A minibinder against 1,4-dihydroxy-2-naphthoyl-CoA hydrolase

The binder covers a β-strand edge on 1,4-dihydroxy-2-naphthoyl-CoA hydrolase from Thiocapsa, together with the loop leading into that strand and aromatic side chains from nearby helical segments. All structures and outcomes here are computed, with binding judged by a model's score for the interface and never measured.

Target sequence: MDPNRFAYTFSVRLHDTDAAGRLFFGHLFRHAHDAYEAFMAQAGLPLERLIREGELLLPLVHAEADYHRPLCQGDRVQISLAIEEIRTRSFAVGYRFETQDGTLAATAKTVHLQINRDGSPASCLSDGILDAIHPYTQNRPQ

Starting binder, 78 residues: NDEEEEERILEFIKRLDNKSGTIELRMILRKKKGEKEWEIKRVAATAIGDDEDVISSFAAEVHRLTESLLDYANKYEN

Backbone model:
Amino acid sequence: MDPNRFAYTFSVRLHDTDAAGRLFFGHLFRHAHDAYEAFMAQAGLPLERLIREGELLLPLVHAEADYHRPLCQGDRVQISLAIEEIRTRSFAVGYRFETQDGTLAATAKTVHLQINRDGSPASCLSDGILDAIHPYTQNRPQ
Amino acid sequence: NDEEEEERILEFIKRLDNKSGTIELRMILRKKKGEKEWEIKRVAATAIGDDEDVISSFAAEVHRLTESLLDYANKYEN
């Protein structure tokens, strides 16, 4: 177990699925975003507060996913979240989607870019962002 | 058992350009023998450029494009 990972749980609901009862591919990212939102809130930087009151925004600029097994209506899924990379103005978040039998059904990665509220480029990630995400980095040298 | 004969693969590489930037998307679909529909094996998309319009529309355009490509494959490549 990686103690620097955040975990989030959801169940695949019928309205999340296609006609065959399998999770719509785009809804994988919706659930990844739910996990990311919960993670940031626990880290002291609720995204709702950043959007409403903050001087910075964290838009999505990259998304990828690998779908290994279908997720079906009624599946209980745990998302393990980790910070895969920290760059000057952006960071990458990794997500692992495991069903309750331990099967890795999917993985995802998102990259979030820090920009100023007026849309202009940030010079670097703020200290607040770094303090929130740095403890959850993985596979880093000391 | 020959698993290569049981599986078909399609790959799409698409660019969506606007006046300030680009969204690049790569999508890999898999169809197993006996299955009626293509499934997404992988999707990856990146916003290229720093324009606020490209960044603000990124998620919606990626969703729309991936859905369109999957629908196309199921309609014309089955």

The binder's third strand pairs with target V61 to Y67, while its helix lies against target P59 to H62 and, farther along, F25. Each candidate carries mutations of the incumbent, the best design so far, and is compared with it.

1. E39A+R42P is predicted to bind far more weakly. In the incumbent, binder E39 forms a salt bridge with target R22, and binder R42 forms others with target E64 and D66. The candidate has no reliable placement, so its contacts are unknown. Both charges are gone, and proline, lacking an amide hydrogen, probably also distorts the pairing strand. The starting design remains the incumbent.

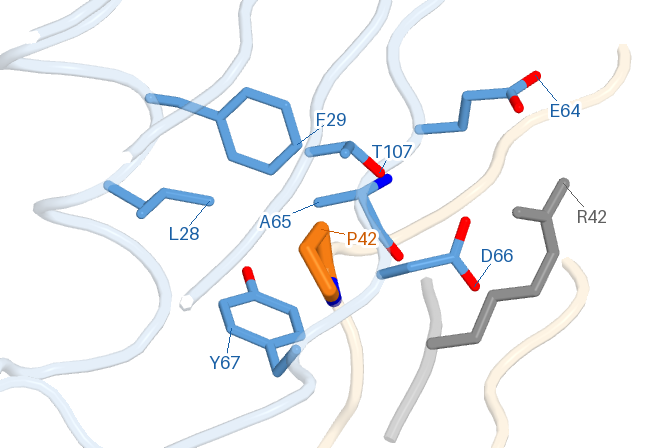
R42P overlaid on the incumbent's pose near target E64, A65 and D66, with the old side chain gray, the new one orange and target residues blue. Only one of the repeated predictions is pictured each time, with dashes for its possible hydrogen bonds; the text goes by what most predictions agree on, which may be fewer bonds.

2. With R42N+F58W, predicted affinity decreases. Binder N42 hydrogen-bonds to target E64, D66 and the A65 backbone, but offers the acids no countercharge. In the helix, binder F58 rests against target L60, V61 and H62, whereas the larger tryptophan makes no lasting contact. Either loss could be responsible, and neither mutation is kept.

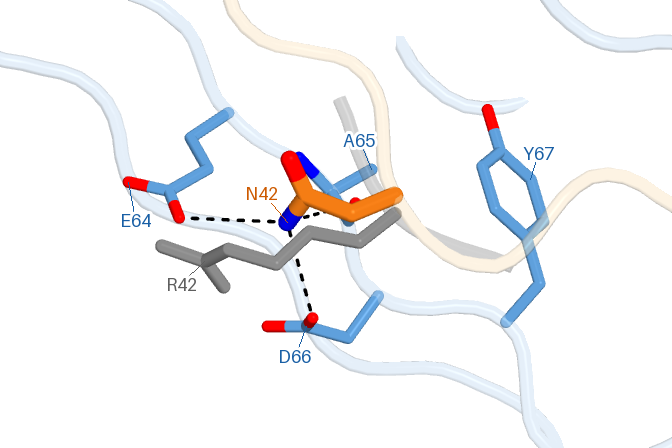
R42N beside target E64, A65, D66 and Y67.

3. A44K+E52R is inferior by the score. Binder K44 extends the alanine's contact with target E64 to H62, yet forms no salt bridge. Binder loop position 52 only grazes the target around D118 with either charge. Elsewhere, binder V43 trades target F29 for F25, and binder E67 leaves F25. These contacts give no clear cause, and the incumbent stands.

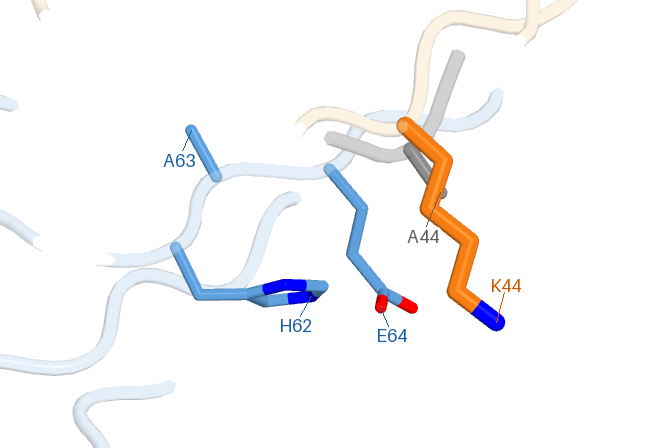
A44K next to target H62, A63 and E64.

4. E35Q+E39L+V43I+T46I is predicted to bind much more weakly, and the model cannot place it with confidence. Binder E35 has no steady contact to lose. The other mutations remove the salt bridge to target R22, enlarge a valine fitted against target F29 and Y67, and delete the hydroxyl that bonds to target H62. Crowding and lost polar contacts are both plausible causes of its rejection.

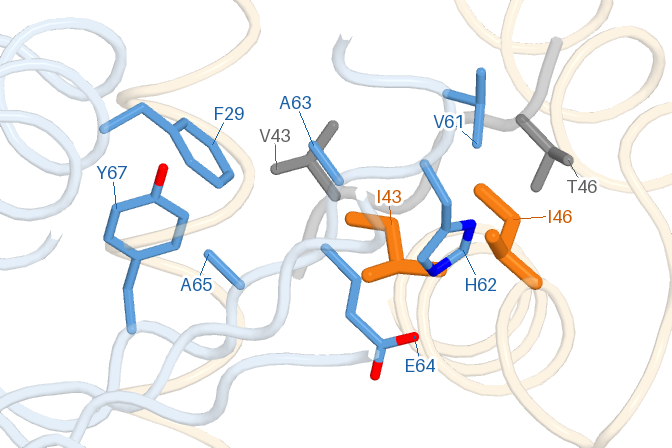
V43I and T46I superimposed on the incumbent's pose, with target F29, H62 and Y67.

5. For K41Y+T46W+F58Q+T66Y, predicted affinity decreases sharply. Binder Y41 keeps the backbone bond to target Y67, W46 still bonds to target H62 and now packs against it, and Y66 stays on target F25. The conspicuous loss is in the binder helix, where polar Q58 gives up the phenylalanine's contacts with target L60 to H62 and I55 leaves target P59. The added aromatic bulk apparently cannot compensate, and the candidate is dropped.

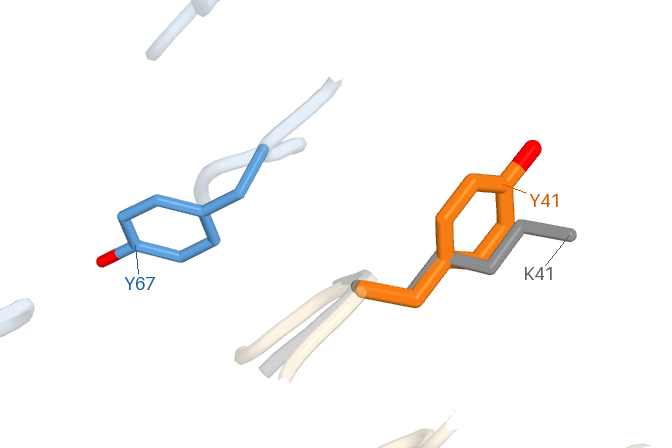
K41Y alongside target Y67.

6. R42I+A44L scores as far inferior. No dependable pose emerges. In the incumbent both binder positions face target E64, and R42 also reaches target D66. Branched hydrocarbon side chains here would probably shield the carboxylates from water without offering them a partner. The incumbent is unchanged.

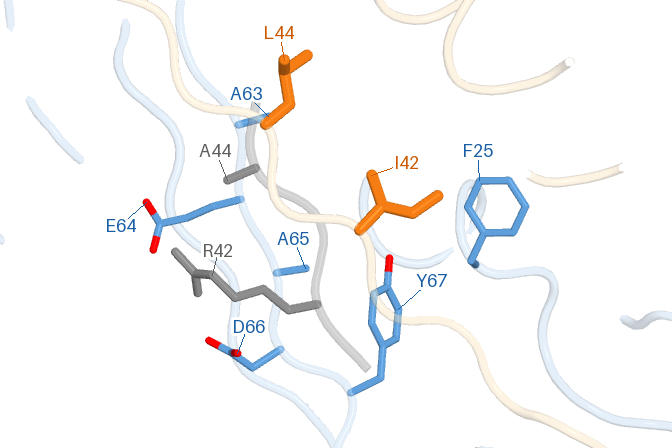
R42I and A44L laid over the incumbent's pose near target E64 and D66.

7. L16F+L29F+A45G+E67S is predicted to bind more weakly. Neither new binder phenylalanine settles on the target, and the short S67 loses the glutamate's contact with target F25. Binder G45 retains the backbone bonds to target H62 and A63, though glycine may loosen the strand. The pose shifts: new contacts form, including a bond from binder R30 to the target Y67 backbone, but binder T46 releases target H62 and A47 no longer packs on target V61. None of the mutations is retained.

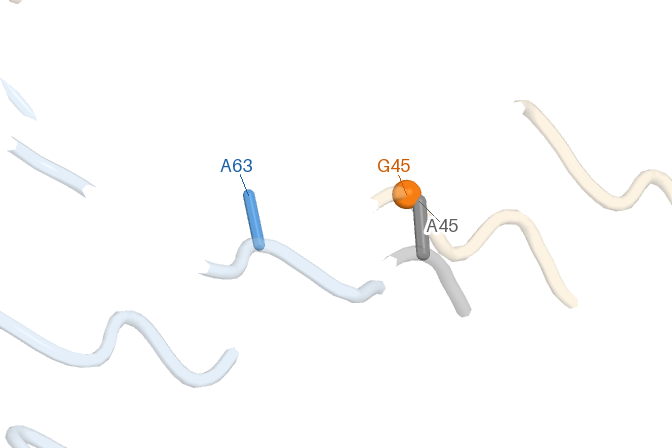
A45G opposite target A63.

8. Predicted affinity decreases greatly with E35M+K41P+R42H+L70H. Binder position 35 stays clear of the target. Proline at 41 loses the backbone bond to target Y67, as suits a residue unable to donate one. Binder H42 touches target E64 and hydrogen-bonds to D66 and the A65 backbone, but the salt bridges vanish, and binder H70 abandons the leucine's contact with target F25. The pose moves, and the starting design stays in place.

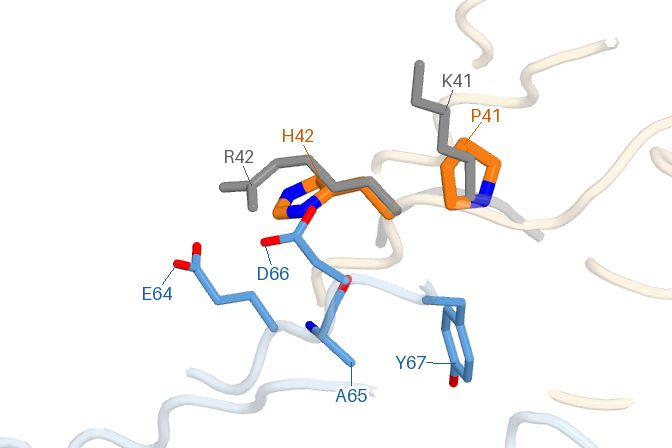
R42H and K41P along target E64, A65, D66 and Y67.

9. E35L+A45I is predicted to bind more tightly. Binder L35 makes no steady contact, and I45 forms the same backbone bonds to target H62 and A63 as alanine. The differences lie elsewhere: binder R30 bonds to the target Y67 backbone, and I55 moves from target P59 onto L60 and H62, while binder A44 leaves target E64 and F58 leaves target L60. Isoleucine favors β-structure and may steady the strand, although neither mutation is tested alone. This candidate becomes the incumbent.

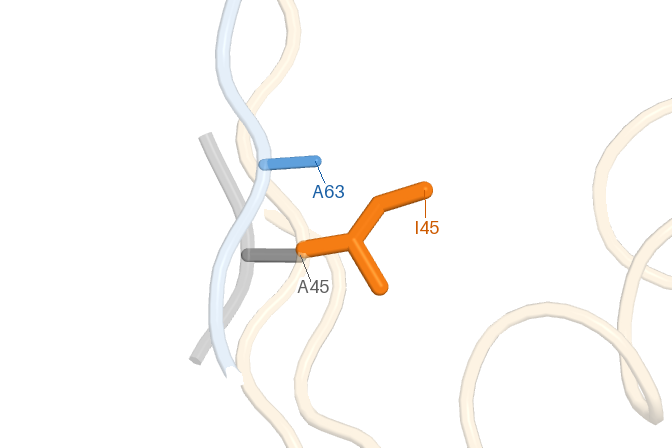
A45I opposite target A63.

10. K41R+R42Y+I45L+I55A is inferior to the new incumbent by the score. Binder R41 gains a salt bridge to target D66, but Y42 replaces the bridges to target E64 and D66 with packing and a hydrogen bond to E64. Binder L45 preserves the backbone bonds. Alanine at 55 loses the packing against target L60, V61 and H62, although binder V54 now engages L60. The gains seem too small to cover the losses, and the candidate is set aside.

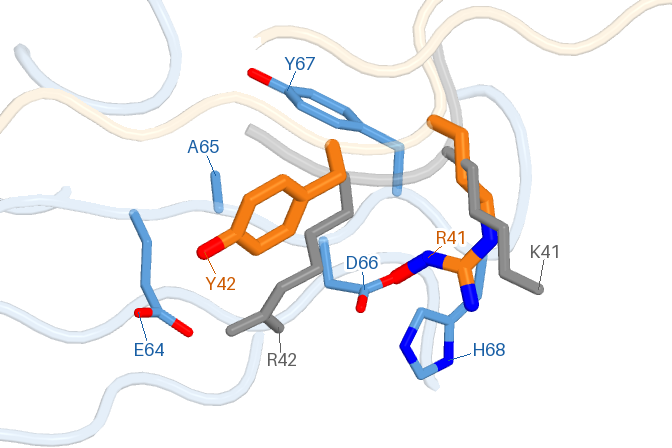
R42Y and K41R near target E64, D66 and Y67.

11. With K32R+V54D, predicted affinity increases. Binder K32 only brushes target H68, whereas the longer arginine hydrogen-bonds to its backbone. In the binder loop, V54 has no steady contact, but D54 lies against target P59 and L60 and bonds to the L60 backbone. Binder I55 adds a backbone bond to target L60 and packing on A63, and binder E52 reaches target I115. The new bonds plausibly fasten both ends of the paired strands, and both mutations are carried forward.

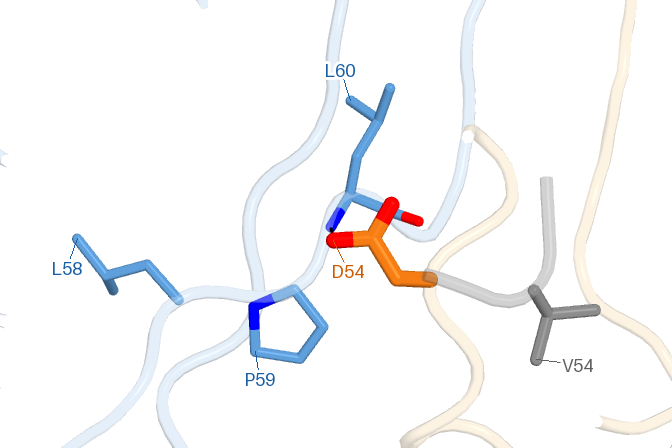
V54D beside target L58, P59 and L60.

12. R42T+I45Y+T46N+I55L is predicted to bind far more weakly, with no trustworthy pose. Threonine cannot reproduce the arginine's salt bridges to target E64 and D66. The other mutations add a large ring to the pairing strand, alter the partner of target H62, and reshape the side chain fitted against target L60 to A63. Their effects cannot be separated, and the incumbent holds.

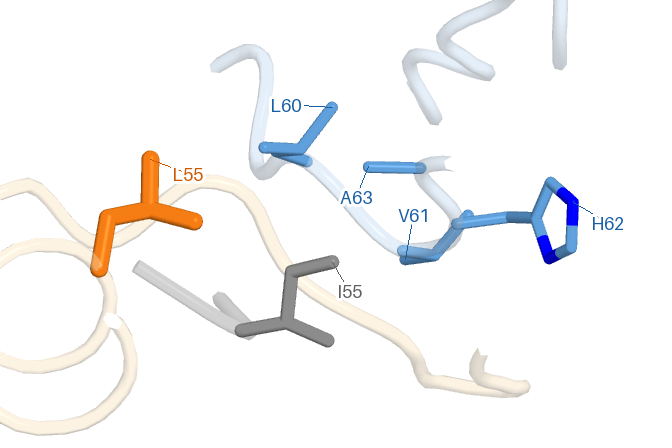
I55L overlaid on the incumbent's pose, with target L60, V61, H62 and A63.

13. By the score, T46L+I55Y is greatly inferior. Binder L46 cannot make the threonine's hydrogen bond to target H62. Binder Y55 merely skims target F29 and L60, losing both the isoleucine's packing and its backbone bond, which suggests the ring is too large for the site. The neighboring loop also loosens, as binder E52 leaves target I115 and D54 leaves target P59. Both mutations are discarded.

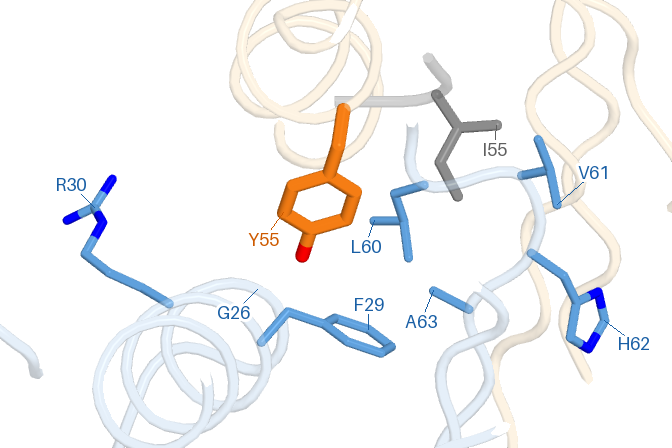
I55Y among target F29, L60, V61 and H62.

14. R42Y+I45T+D51N+E52D brings a large decrease in predicted affinity. The model finds no convincing placement. The candidate again removes the charge facing target E64 and D66, makes binder position 45 smaller and polar, neutralizes a loop residue that only grazes target V61 and L113, and shortens the one resting on target I115. The missing arginine is a likely contributor, though not isolated. The incumbent is retained.

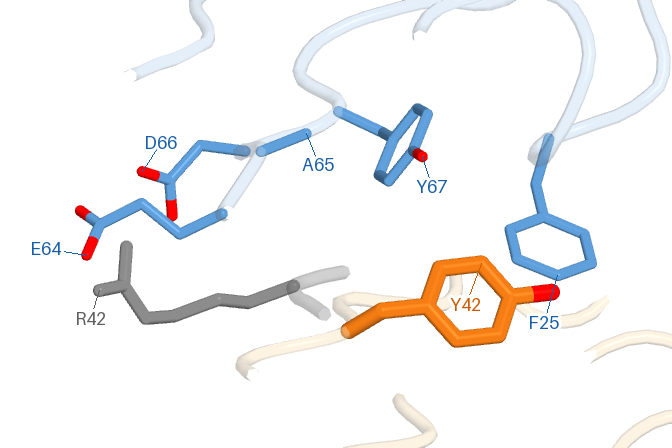
R42Y superimposed on the incumbent's pose near target E64 and D66.

15. T46Q+A47V leaves predicted affinity essentially unchanged. Binder Q46 keeps a hydrogen bond to target H62 and adds one to the V61 backbone, while V47 pairs and packs with target V61 as alanine does. Binder D51 gains contact with target L113, but V43 leaves target F29 and I55 leaves target A63. The changes appear to balance, and the mutations are not adopted.

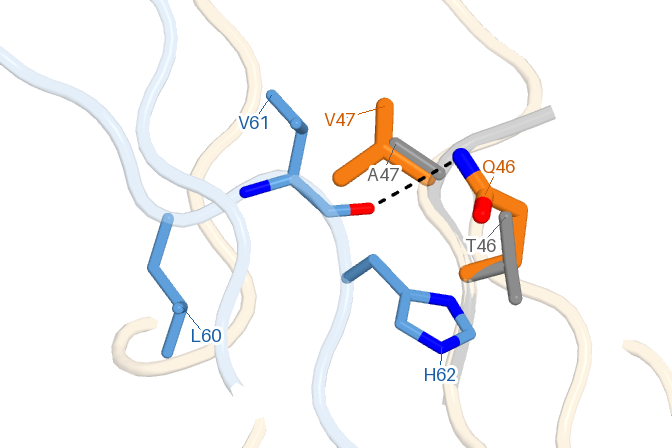
T46Q and A47V next to target L60, V61 and H62.

16. E52G+D53V+I55V+T66I is superior by the score. Binder G52 gives up the packing on target I115, and V53, like the aspartate, only brushes target L60 and V61. Binder V55 keeps the backbone bond to target L60 and the packing on L60 and V61, but no longer reaches H62 or A63. Binder I66 rests on target F25, as threonine does. The contacts do not explain the gain; removing acids beside a nonpolar patch and giving F25 a more hydrophobic partner may both help. All these mutations are kept.

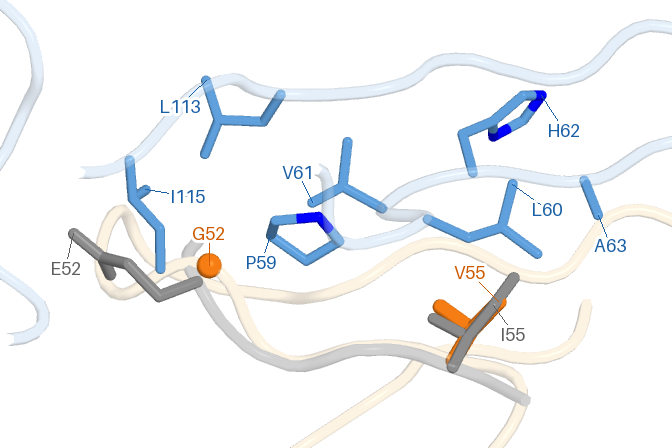
I55V and E52G near target P59, L60, V61, L113 and I115.

Candidate 16 is the best design overall. It differs from the start by K32R+E35L+A45I+E52G+D53V+V54D+I55V+T66I, has a confidently modelled interface, and is predicted to bind far more tightly.

Final sequence: NDEEEEERILEFIKRLDNKSGTIELRMILRKRKGLKEWEIKRVAITAIGDDGVDVSSFAAEVHRLIESLLDYANKYEN

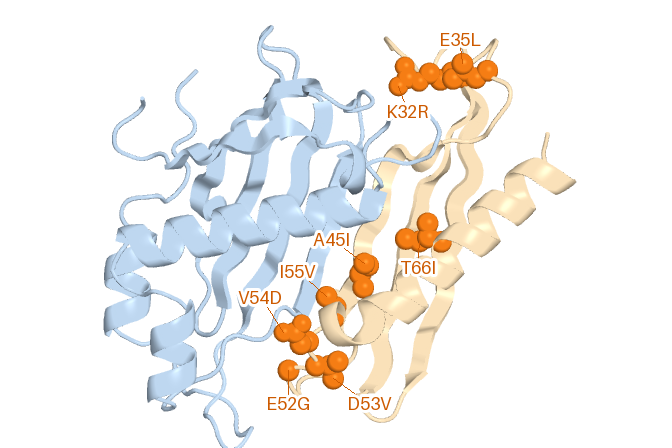
The final complex, with the target pale blue, the binder pale orange and side chains that differ from the start as orange spheres.

The predictions favor a binder that continues the target's sheet, with backbone bonds from binder positions 41, 43, 45, 47 and 55 to target Y67, A65, A63, V61 and L60. Binder R30 and R32 secure one end at the backbone of target Y67 and H68, and D54 the other at target L60. Arginine is preferred at binder 42, facing target E64 and D66: every candidate replacing it scores lower, though always with other mutations present.

The modelled interface also favors isoleucine at binder 45, a modest polar side chain such as threonine or glutamine at 46 for target H62, and valine or isoleucine at 55 against target L60 and V61. Target F25 takes largely nonpolar packing from binder I40, H63 and I66. The predictions argue against proline in the pairing strand, uncharged side chains at binder 42, purely nonpolar ones at 46, either alanine or a bulky ring at 55, and tryptophan or glutamine in place of binder F58.